# Changing an antibody Fv against a Paraburkholderia DUF971 domain-containing protein

Target, the DUF971 domain-containing protein: MNIPVIPVIPLELRAEGATLLLVWPDGARQRLAVAALRAACLCGPCRAARLRGMDPAKSIPADLTLTGVAPMGYGVQLVFSDGHDRGIYPWNWLENFPSTPAQTALTRPPGKVTSSAAPSSMPR

Starting antibody, numbered sequentially along each chain: VH: EVQLVESGGGLVQPGRSLTLSCGASGFTFSDALMHWVRQAPGKGLEWVSGISPVRGYTGYADSVKGRFIISRDNAKNSLYLHMRSLTAEDTALYYCAKHLGDVDSRRAGIAYWGQGTLVTVSS VL: QSVLTQPPSVSAAPGQKVAISCSGSTSIFRKYVVSWYQQFPGTAPKLLLYDNNQRPSGIPDRFSGSKSGTSATLGITGLQTGDEAVYFCSTSRRGSIYALFGGGTKLTVL

Here is the predicted structure of the unmutated complex.
Amino acid sequence: MNIPVIPVIPLELRAEGATLLLVWPDGARQRLAVAALRAACLCGPCRAARLRGMDPAKSIPADLTLTGVAPMGYGVQLVFSDGHDRGIYPWNWLENFPSTPAQTALTRPPGKVTSSAAPSSMPR
Amino acid sequence: EVQLVESGGGLVQPGRSLTLSCGASGFTFSDALMHWVRQAPGKGLEWVSGISPVRGYTGYADSVKGRFIISRDNAKNSLYLHMRSLTAEDTALYYCAKHLGDVDSRRAGIAYWGQGTLVTVSS
Amino acid sequence: QSVLTQPPSVSAAPGQKVAISCSGSTSIFRKYVVSWYQQFPGTAPKLLLYDNNQRPSGIPDRFSGSKSGTSATLGITGLQTGDEAVYFCSTSRRGSIYALFGGGTKLTVL
Repeated sequence: MNIPVIPVIPLELRAEGATLLLVWPDGARQRLAVAALRAACLCGPCRAARLRGMDPAKSIPADLTLTGVAPMGYGVQLVFSDGHDRGIYPWNWLENFPSTPAQTALTRPPGKVTSSAAPSSMPR
Repeated sequence: EVQLVESGGGLVQPGRSLTLSCGASGFTFSDALMHWVRQAPGKGLEWVSGISPVRGYTGYADSVKGRFIISRDNAKNSLYLHMRSLTAEDTALYYCAKHLGDVDSRRAGIAYWGQGTLVTVSS
Repeated sequence: QSVLTQPPSVSAAPGQKVAISCSGSTSIFRKYVVSWYQQFPGTAPKLLLYDNNQRPSGIPDRFSGSKSGTSATLGITGLQTGDEAVYFCSTSRRGSIYALFGGGTKLTVL
């Protein structure tokens, strides 16, 4: 019997103010601080800034929000309220990203993006 | 205290169908990932099926895919395994089991197990 | 076929320690987490460890776990005759509904 090799994909994604909520097939809710996602952005310019020793977390407001959530086969593109739109976050990277406590929903925008159930693999 | 009580096992002829039930208490059933795991006499554990608390998403081991259907009734706190086209290789003790994680926890593991219900497939 | 391989049996004297291995492919161990179960004859399995090395409440710290790129290990120290049981490893991916069990290891305490 083979364990499935396809990546686990969230069944729901919701932007909730300064938090992105992921709902996984096992029922777990993973709450990711939008500011932390912005600080960890994987795009070329952000990676280059970190290689030069710049710490983007210092300049990112804690109440940063998302203006766009766009799932794509292997991950999700996030558009931030500071106008940054180059962040693409693979699902297998997100599953291990640290979760925040549930209190941060003080100002929740309505909105919900359901991820596609399309299978994806990310060869290494 | 989490309690899981399986029922519906018994002696059945090859090619026939059987439905197992599991009554659950002591936790919010509608939030839980639930599993069926089986153990043939004298053998190891085999994961059979799981059902997500989200959108009715289900999964099956290759050995039972197409023959078994897992389902849940959240109003009755009940888990089911509908088994058809049974063969002698399906003879086992069938455990109802609850996933460790919850809505606030991304923990992996099968934390709570019933005592099992025995299915014997024999002519 | 991809499987989790455990030794069929291990043994040690009371008071000693043992290690029970669980081996699979690197791709399994890189992206998956390991859990361990203890089963006494005639009883349901009991979760000993989850997320590679985490103990549920009520599991003593003489049970420990580790994971590398190709294998995981259950360590038991201060062996007691009451530890005689079958031990199973299992892998799953966080957030998944799927799981895979190893074949089990019978621990004999002599």

All structures and outcomes here were computed predictions, not laboratory measurements.

## Trial 1: heavy V103K, D104N and R106F

In CDR-H3, heavy Val103 shared a backbone hydrogen bond with target Arg29, and heavy Asp104 had no stable partner. Heavy Arg106 lay against target Ala28, Gln30 and Glu95, bonding to the Glu95 backbone.

In this binder, the changes were predicted to reduce binding sharply. No reliable pose emerged, perhaps partly because phenylalanine cannot donate arginine's hydrogen bond.

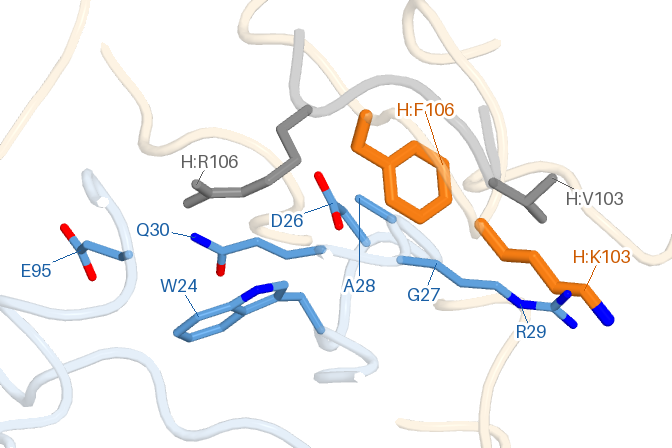
Heavy R106F and V103K near target Arg29 and Glu95, with old side chains gray, new ones orange and target residues blue. Each close-up shows one of several predicted models, with close polar atoms joined by dashes; the text follows the consensus of the predictions, so the two can differ.

## Trial 2: heavy D104E and S105D

Heavy Asp104 lacked a steady contact, and heavy Ser105 only grazed target Ala28.

The pair was predicted to be highly unfavorable for binding. The complex could not be modelled confidently, and the old contacts did not explain why.

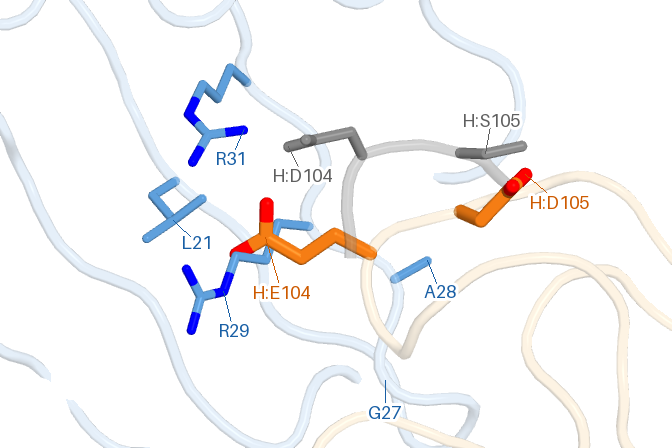
Heavy D104E and S105D near target Ala28, Arg29 and Arg31.

## Trial 3: heavy V103T and D104E

Heavy Val103 held target Arg29 through its backbone, beside the unpartnered heavy Asp104.

The predicted binding outcome was a gain, and this variant became the incumbent. Heavy Thr103 kept the backbone bond, while heavy Glu104 formed a salt bridge with target Arg31, plausibly through its longer reach. Light Arg93 added hydrogen bonds to target Asn92 and the Ile6 backbone. D104E had also appeared in trial 2, so its accompanying change evidently mattered.

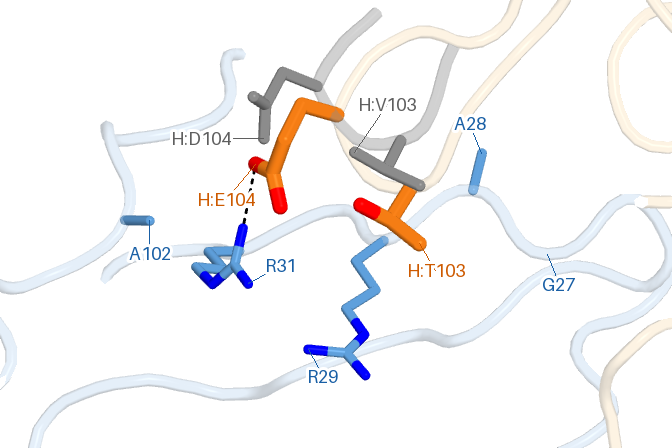
Heavy V103T and D104E beside target Arg29 and Arg31.

## Trial 4: heavy Y57N, light G95K and light L100R

Heavy Tyr57 rested on target Leu11 and Pro25, light Gly95 hydrogen-bonded to target Asp26, and light Leu100 touched target Ile3.

With these changes, predicted binding stayed about level, and the incumbent remained. In a shifted pose, heavy Asn57 bonded to the target's Pro25 backbone, and light Lys95 added packing against target Trp24 and Glu95. Light Arg100 found no partner, and heavy Arg106 lost its bond to target Glu95. Gains and losses may have cancelled.

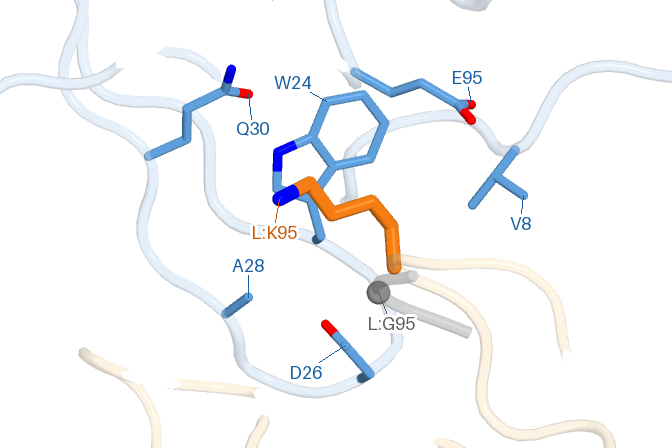
Light G95K near target Trp24, Asp26 and Glu95.

## Trial 5: heavy S52L and D102Q

Heavy Ser52, in CDR-H2, bonded to the backbone of target Pro25. Heavy Asp102 brushed target Gly27 and Ala28.

These changes greatly reduced predicted binding and left no dependable pose. Leucine lacks serine's hydroxyl and may also have crowded the target's turn.

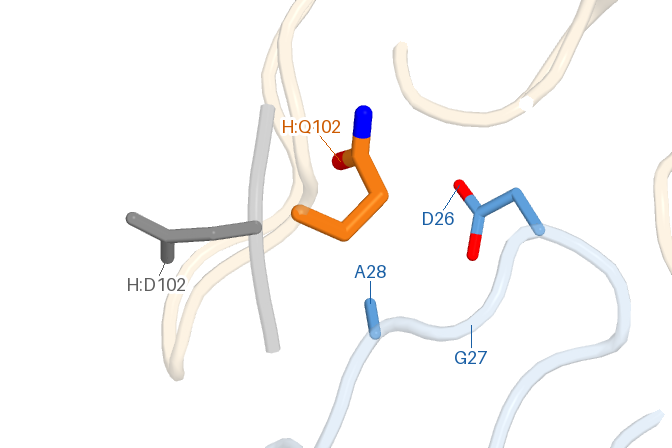
Heavy D102Q near target Gly27 and Ala28.

## Trial 6: heavy P53N, R55N and T103E

Heavy Pro53 sat against target Asp26 and Gly27, heavy Arg55 skimmed target Leu11 and Glu12, and heavy Thr103 bonded to target Arg29.

The combination was computed to be very unfavorable for binding, with no trustworthy pose. Losing proline's rigidity might have loosened CDR-H2.

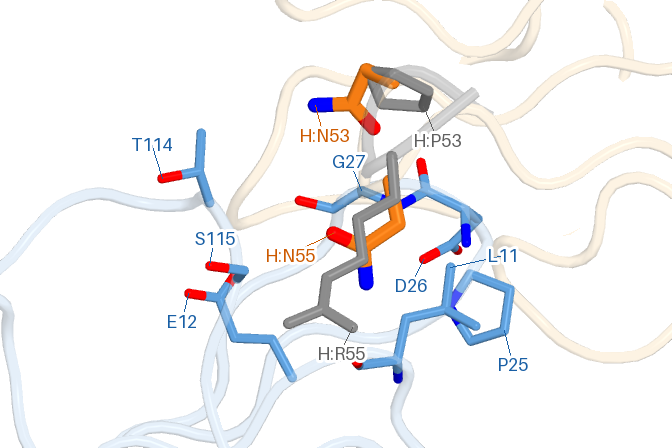
Heavy R55N and P53N near target Leu11, Glu12 and Asp26.

## Trial 7: heavy V54Y, heavy S105D and light K31L

Heavy Val54 packed against target Leu11 and Val23, heavy Ser105 scarcely reached target Ala28, and light Lys31 touched target Val5.

Against the incumbent, the predicted result was a gain, and all three changes were carried forward. The pose moved. Heavy Tyr54 kept the hydrophobic packing and added a hydrogen bond to target Glu12, while light Leu31 offered target Val5 a nonpolar neighbor. Heavy Asp105 and Asp102 both formed salt bridges with target Arg108.

Any of these could have helped. Heavy Glu104 and Asp105 had fared badly together in trial 2, so their value apparently depended on the surrounding residues.

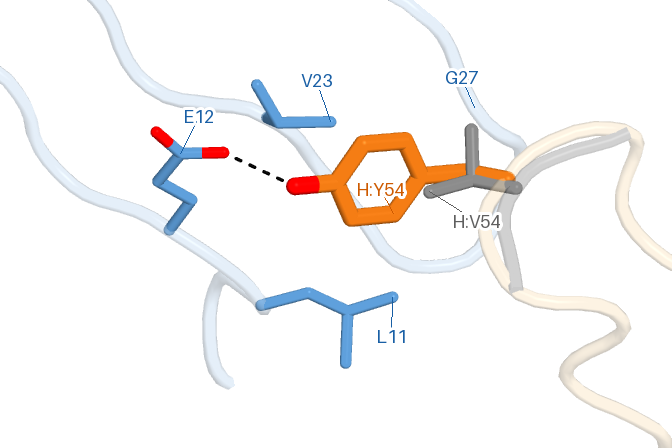
Heavy V54Y beside target Leu11, Glu12 and Val23.

## Trial 8: heavy Y54V and light S96K

Heavy Tyr54 covered target Leu11 and Val23 and bonded to Glu12. Light Ser96 lay against target Val8.

With this pair applied, contact with the target was expected to weaken. The pose shifted, heavy Val54 lost target Glu12 and Val23, and light Lys96 hardly met target Val8. This suggested that the tyrosine was useful, although the lysine could have shared the blame.

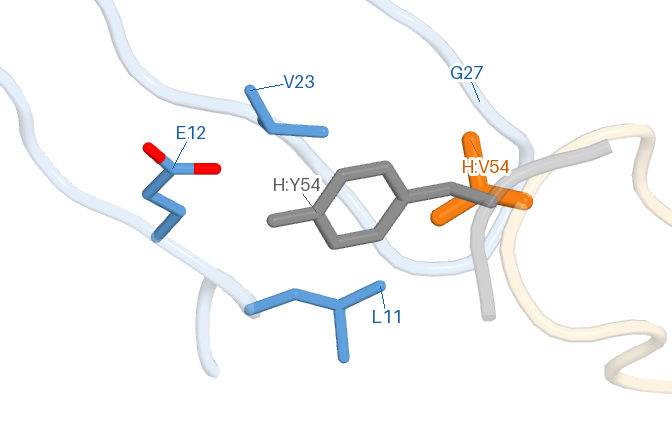
Heavy Y54V beside target Leu11, Glu12 and Val23.

## Trial 9: heavy L33H, R106T and Y112L

Heavy Leu33 touched target Asp26, and heavy Tyr112 touched target Val113. Heavy Arg106 stretched across target Trp24, Arg29 and Gln30 and bonded to the Glu95 backbone.

The changes cut predicted binding steeply, leaving the pose unresolved. Threonine was probably too short to replace the arginine.

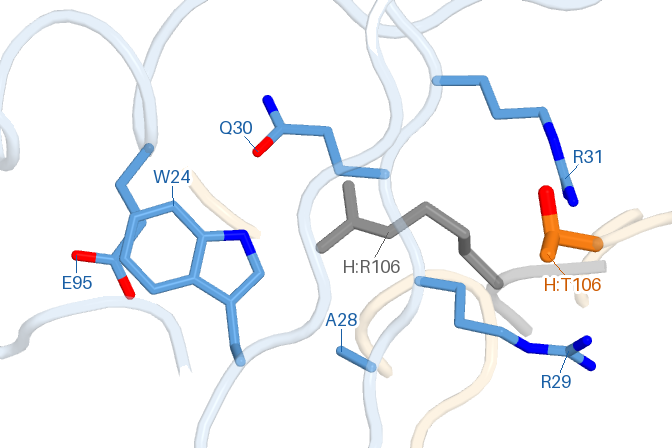
Heavy R106T near target Trp24, Gln30 and Glu95.

## Trial 10: heavy R107K, light G95V and light S96A

Heavy Arg107 leaned on target Pro110. In CDR-L3, light Gly95 bonded to the target's Asp26 backbone, and light Ser96 met target Val8.

The set was strongly unfavorable for predicted binding. Light Val95 kept the backbone bond and added packing against target Val8, Trp24 and Glu95. However, the pose shifted, heavy Lys107 and light Ala96 largely disengaged, and heavy Asp102 lost target Arg108. Those losses likely outweighed the new packing.

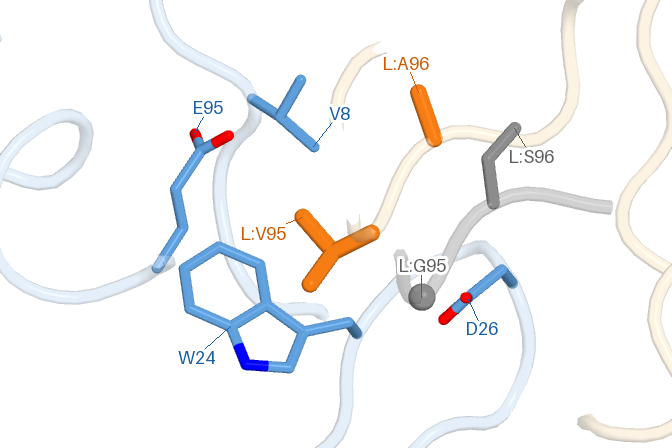
Light G95V and S96A near target Val8, Trp24 and Asp26.

## Trial 11: heavy S52K, heavy A111F and light S57I

Heavy Ser52 bonded to the backbones of target Pro25 and Gly27. Heavy Ala111 and light Ser57 grazed target Val113 and Thr114, respectively.

The computed binding outcome was a large loss, without a credible pose. Lysine may have been too long for the serine's place.

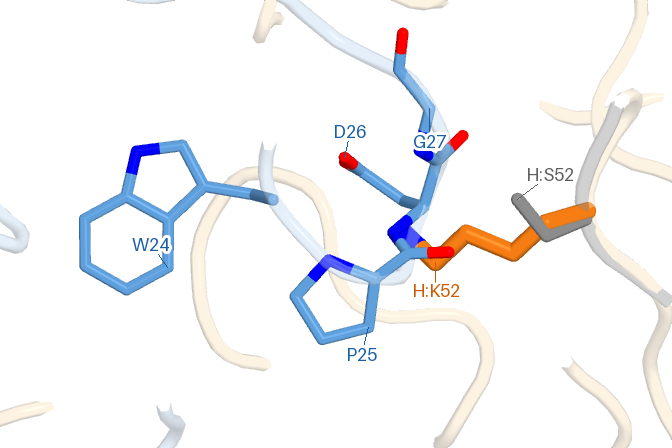
Heavy S52K near target Pro25 and Gly27.

## Trial 12: heavy R55E, heavy A111I and light S96F

Heavy Arg55 skimmed target Leu11 and Glu12, heavy Ala111 brushed target Val113, and light Ser96 touched target Val8.

With these changes, binding was expected to weaken greatly, and placement was uncertain. Charge repulsion near target Glu12 or crowding by the larger side chains might have contributed.

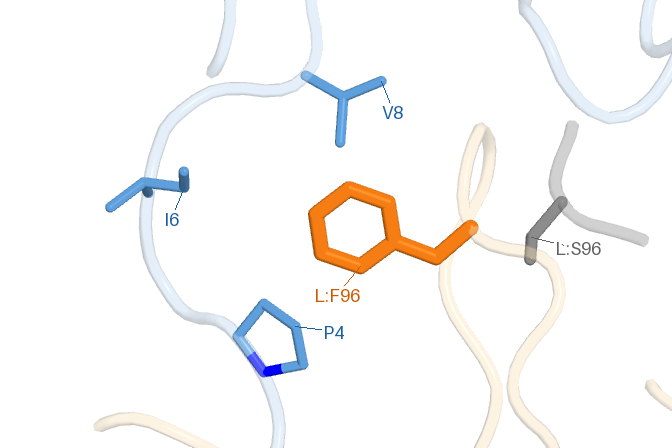
Light S96F near target Ile6 and Val8.

## Trial 13: heavy S52N, L100H and A111Y

Heavy Ser52 held the target's backbone at Pro25 and Gly27. Heavy Leu100 packed against target Val113, which heavy Ala111 only just reached.

The changes lowered predicted binding drastically and gave no convincing pose. Even polar asparagine may have misfitted the serine's site, and histidine made a less hydrophobic partner for target Val113.

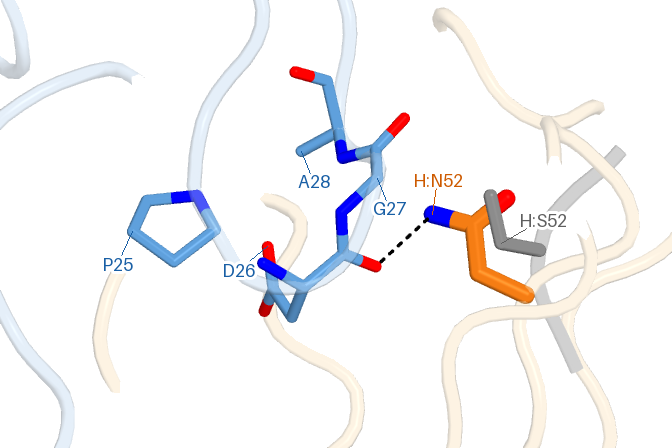
Heavy S52N near target Pro25, Asp26 and Gly27.

## Trial 14: heavy R55F, heavy L100V and light G95L

Heavy Arg55 lay at the fringe of target Leu11 and Glu12, heavy Leu100 contacted target Val113, and light Gly95 bonded to target Asp26.

The trio was modelled as highly unfavorable for binding. Heavy Phe55 packed against target Leu11 and Glu12, and light Leu95 against target Trp24 and Glu95. But the pose moved, the shorter heavy Val100 lost target Val113, heavy Tyr54 left target Leu11, and heavy Asp102 released target Arg108. The added bulk seemingly displaced better contacts.

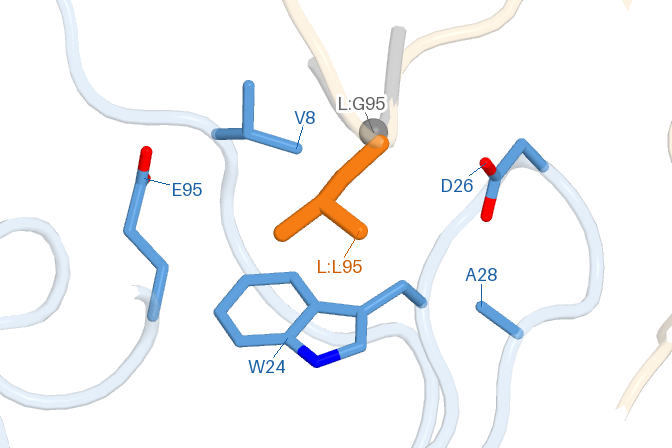
Light G95L near target Trp24, Asp26 and Glu95.

## Trial 15: light R93I, S96Y and I97H

Light Arg93 formed a salt bridge with target Glu95, bonded to Asn92 and the Ile6 backbone, and touched Val8. Light Ser96 and Ile97 met target Val8 and Asp26, respectively.

Compared with the incumbent, the predicted outcome was a severe loss, with no settled pose. Isoleucine's inability to make the arginine's polar contacts was a likely factor.

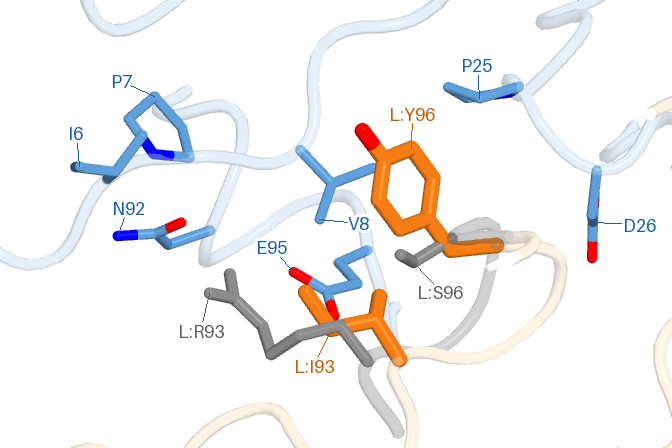
Light R93I and S96Y near target Val8, Asn92 and Glu95.

## Trial 16: heavy S52N, heavy R106S and light P56W

Heavy Ser52 bonded to target Pro25 and Gly27, heavy Arg106 reached across target Trp24 and Gln30 to Glu95, and light Pro56 touched target Val113.

Once these were applied, modelled binding weakened markedly and the pose became unreliable. Both heavy positions had featured in earlier losses, though never alone.

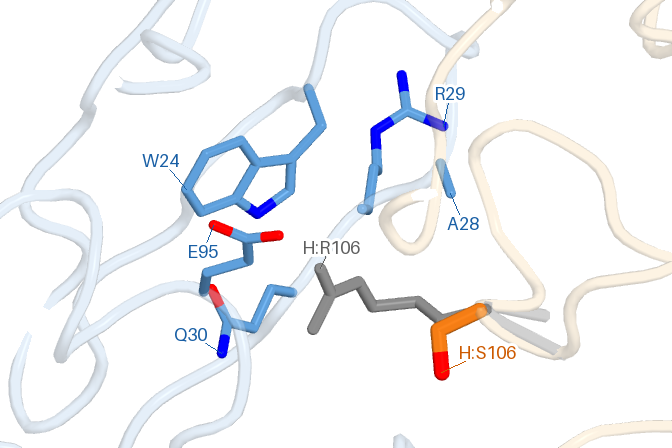
Heavy R106S near target Trp24, Gln30 and Glu95.

## Trial 17: heavy Y54D and T103I

Heavy Tyr54 engaged target Leu11, Val23 and Glu12, while heavy Thr103 bonded to the target's Arg29 backbone.

The pair was predicted to reduce binding substantially, and no firm pose appeared. Aspartate probably suited neither the hydrophobic patch nor the acidic target Glu12.

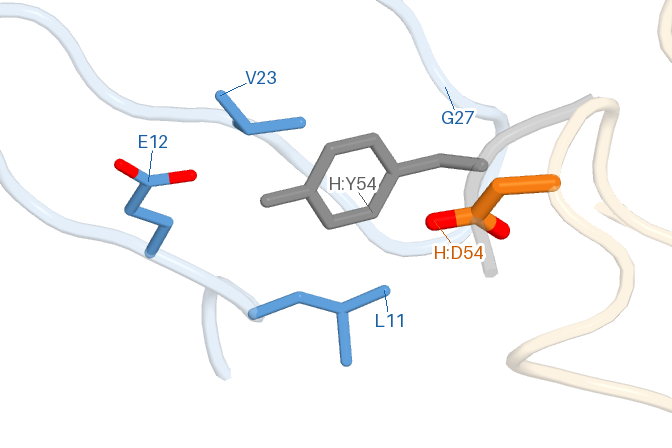
Heavy Y54D near target Leu11, Glu12 and Val23.

## The best design and what the target favored

The trial 7 design, carrying heavy V54Y, V103T, D104E and S105D with light K31L, was best overall. Its predicted binding far exceeded that of the starting antibody, with moderate confidence in the interface.

Final sequence: VH: EVQLVESGGGLVQPGRSLTLSCGASGFTFSDALMHWVRQAPGKGLEWVSGISPYRGYTGYADSVKGRFIISRDNAKNSLYLHMRSLTAEDTALYYCAKHLGDTEDRRAGIAYWGQGTLVTVSS VL: QSVLTQPPSVSAAPGQKVAISCSGSTSIFRLYVVSWYQQFPGTAPKLLLYDNNQRPSGIPDRFSGSKSGTSATLGITGLQTGDEAVYFCSTSRRGSIYALFGGGTKLTVL

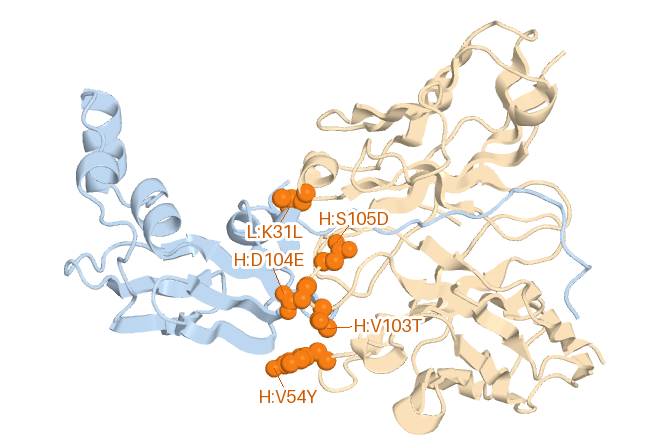
The final complex, with the target pale blue, the binder pale orange and the changed side chains as orange spheres.

Because changes came in groups, individual preferences remained inferences. The predictions favored acidic residues at heavy 102, 104 and 105, facing target Arg29, Arg31 and Arg108, with threonine at heavy 103 keeping the backbone bond. They favored arginines at heavy 106 and light 93 toward target Glu95, tyrosine at heavy 54 over target Leu11, Val23 and Glu12, and leucines at heavy 100 and light 31 against target Val113 and Val5.

They argued against replacing those arginines, enlarging heavy Ser52, heavy Ala111 or light Ser96, putting an acid at heavy 54, or adding hydrophobic bulk at light Gly95.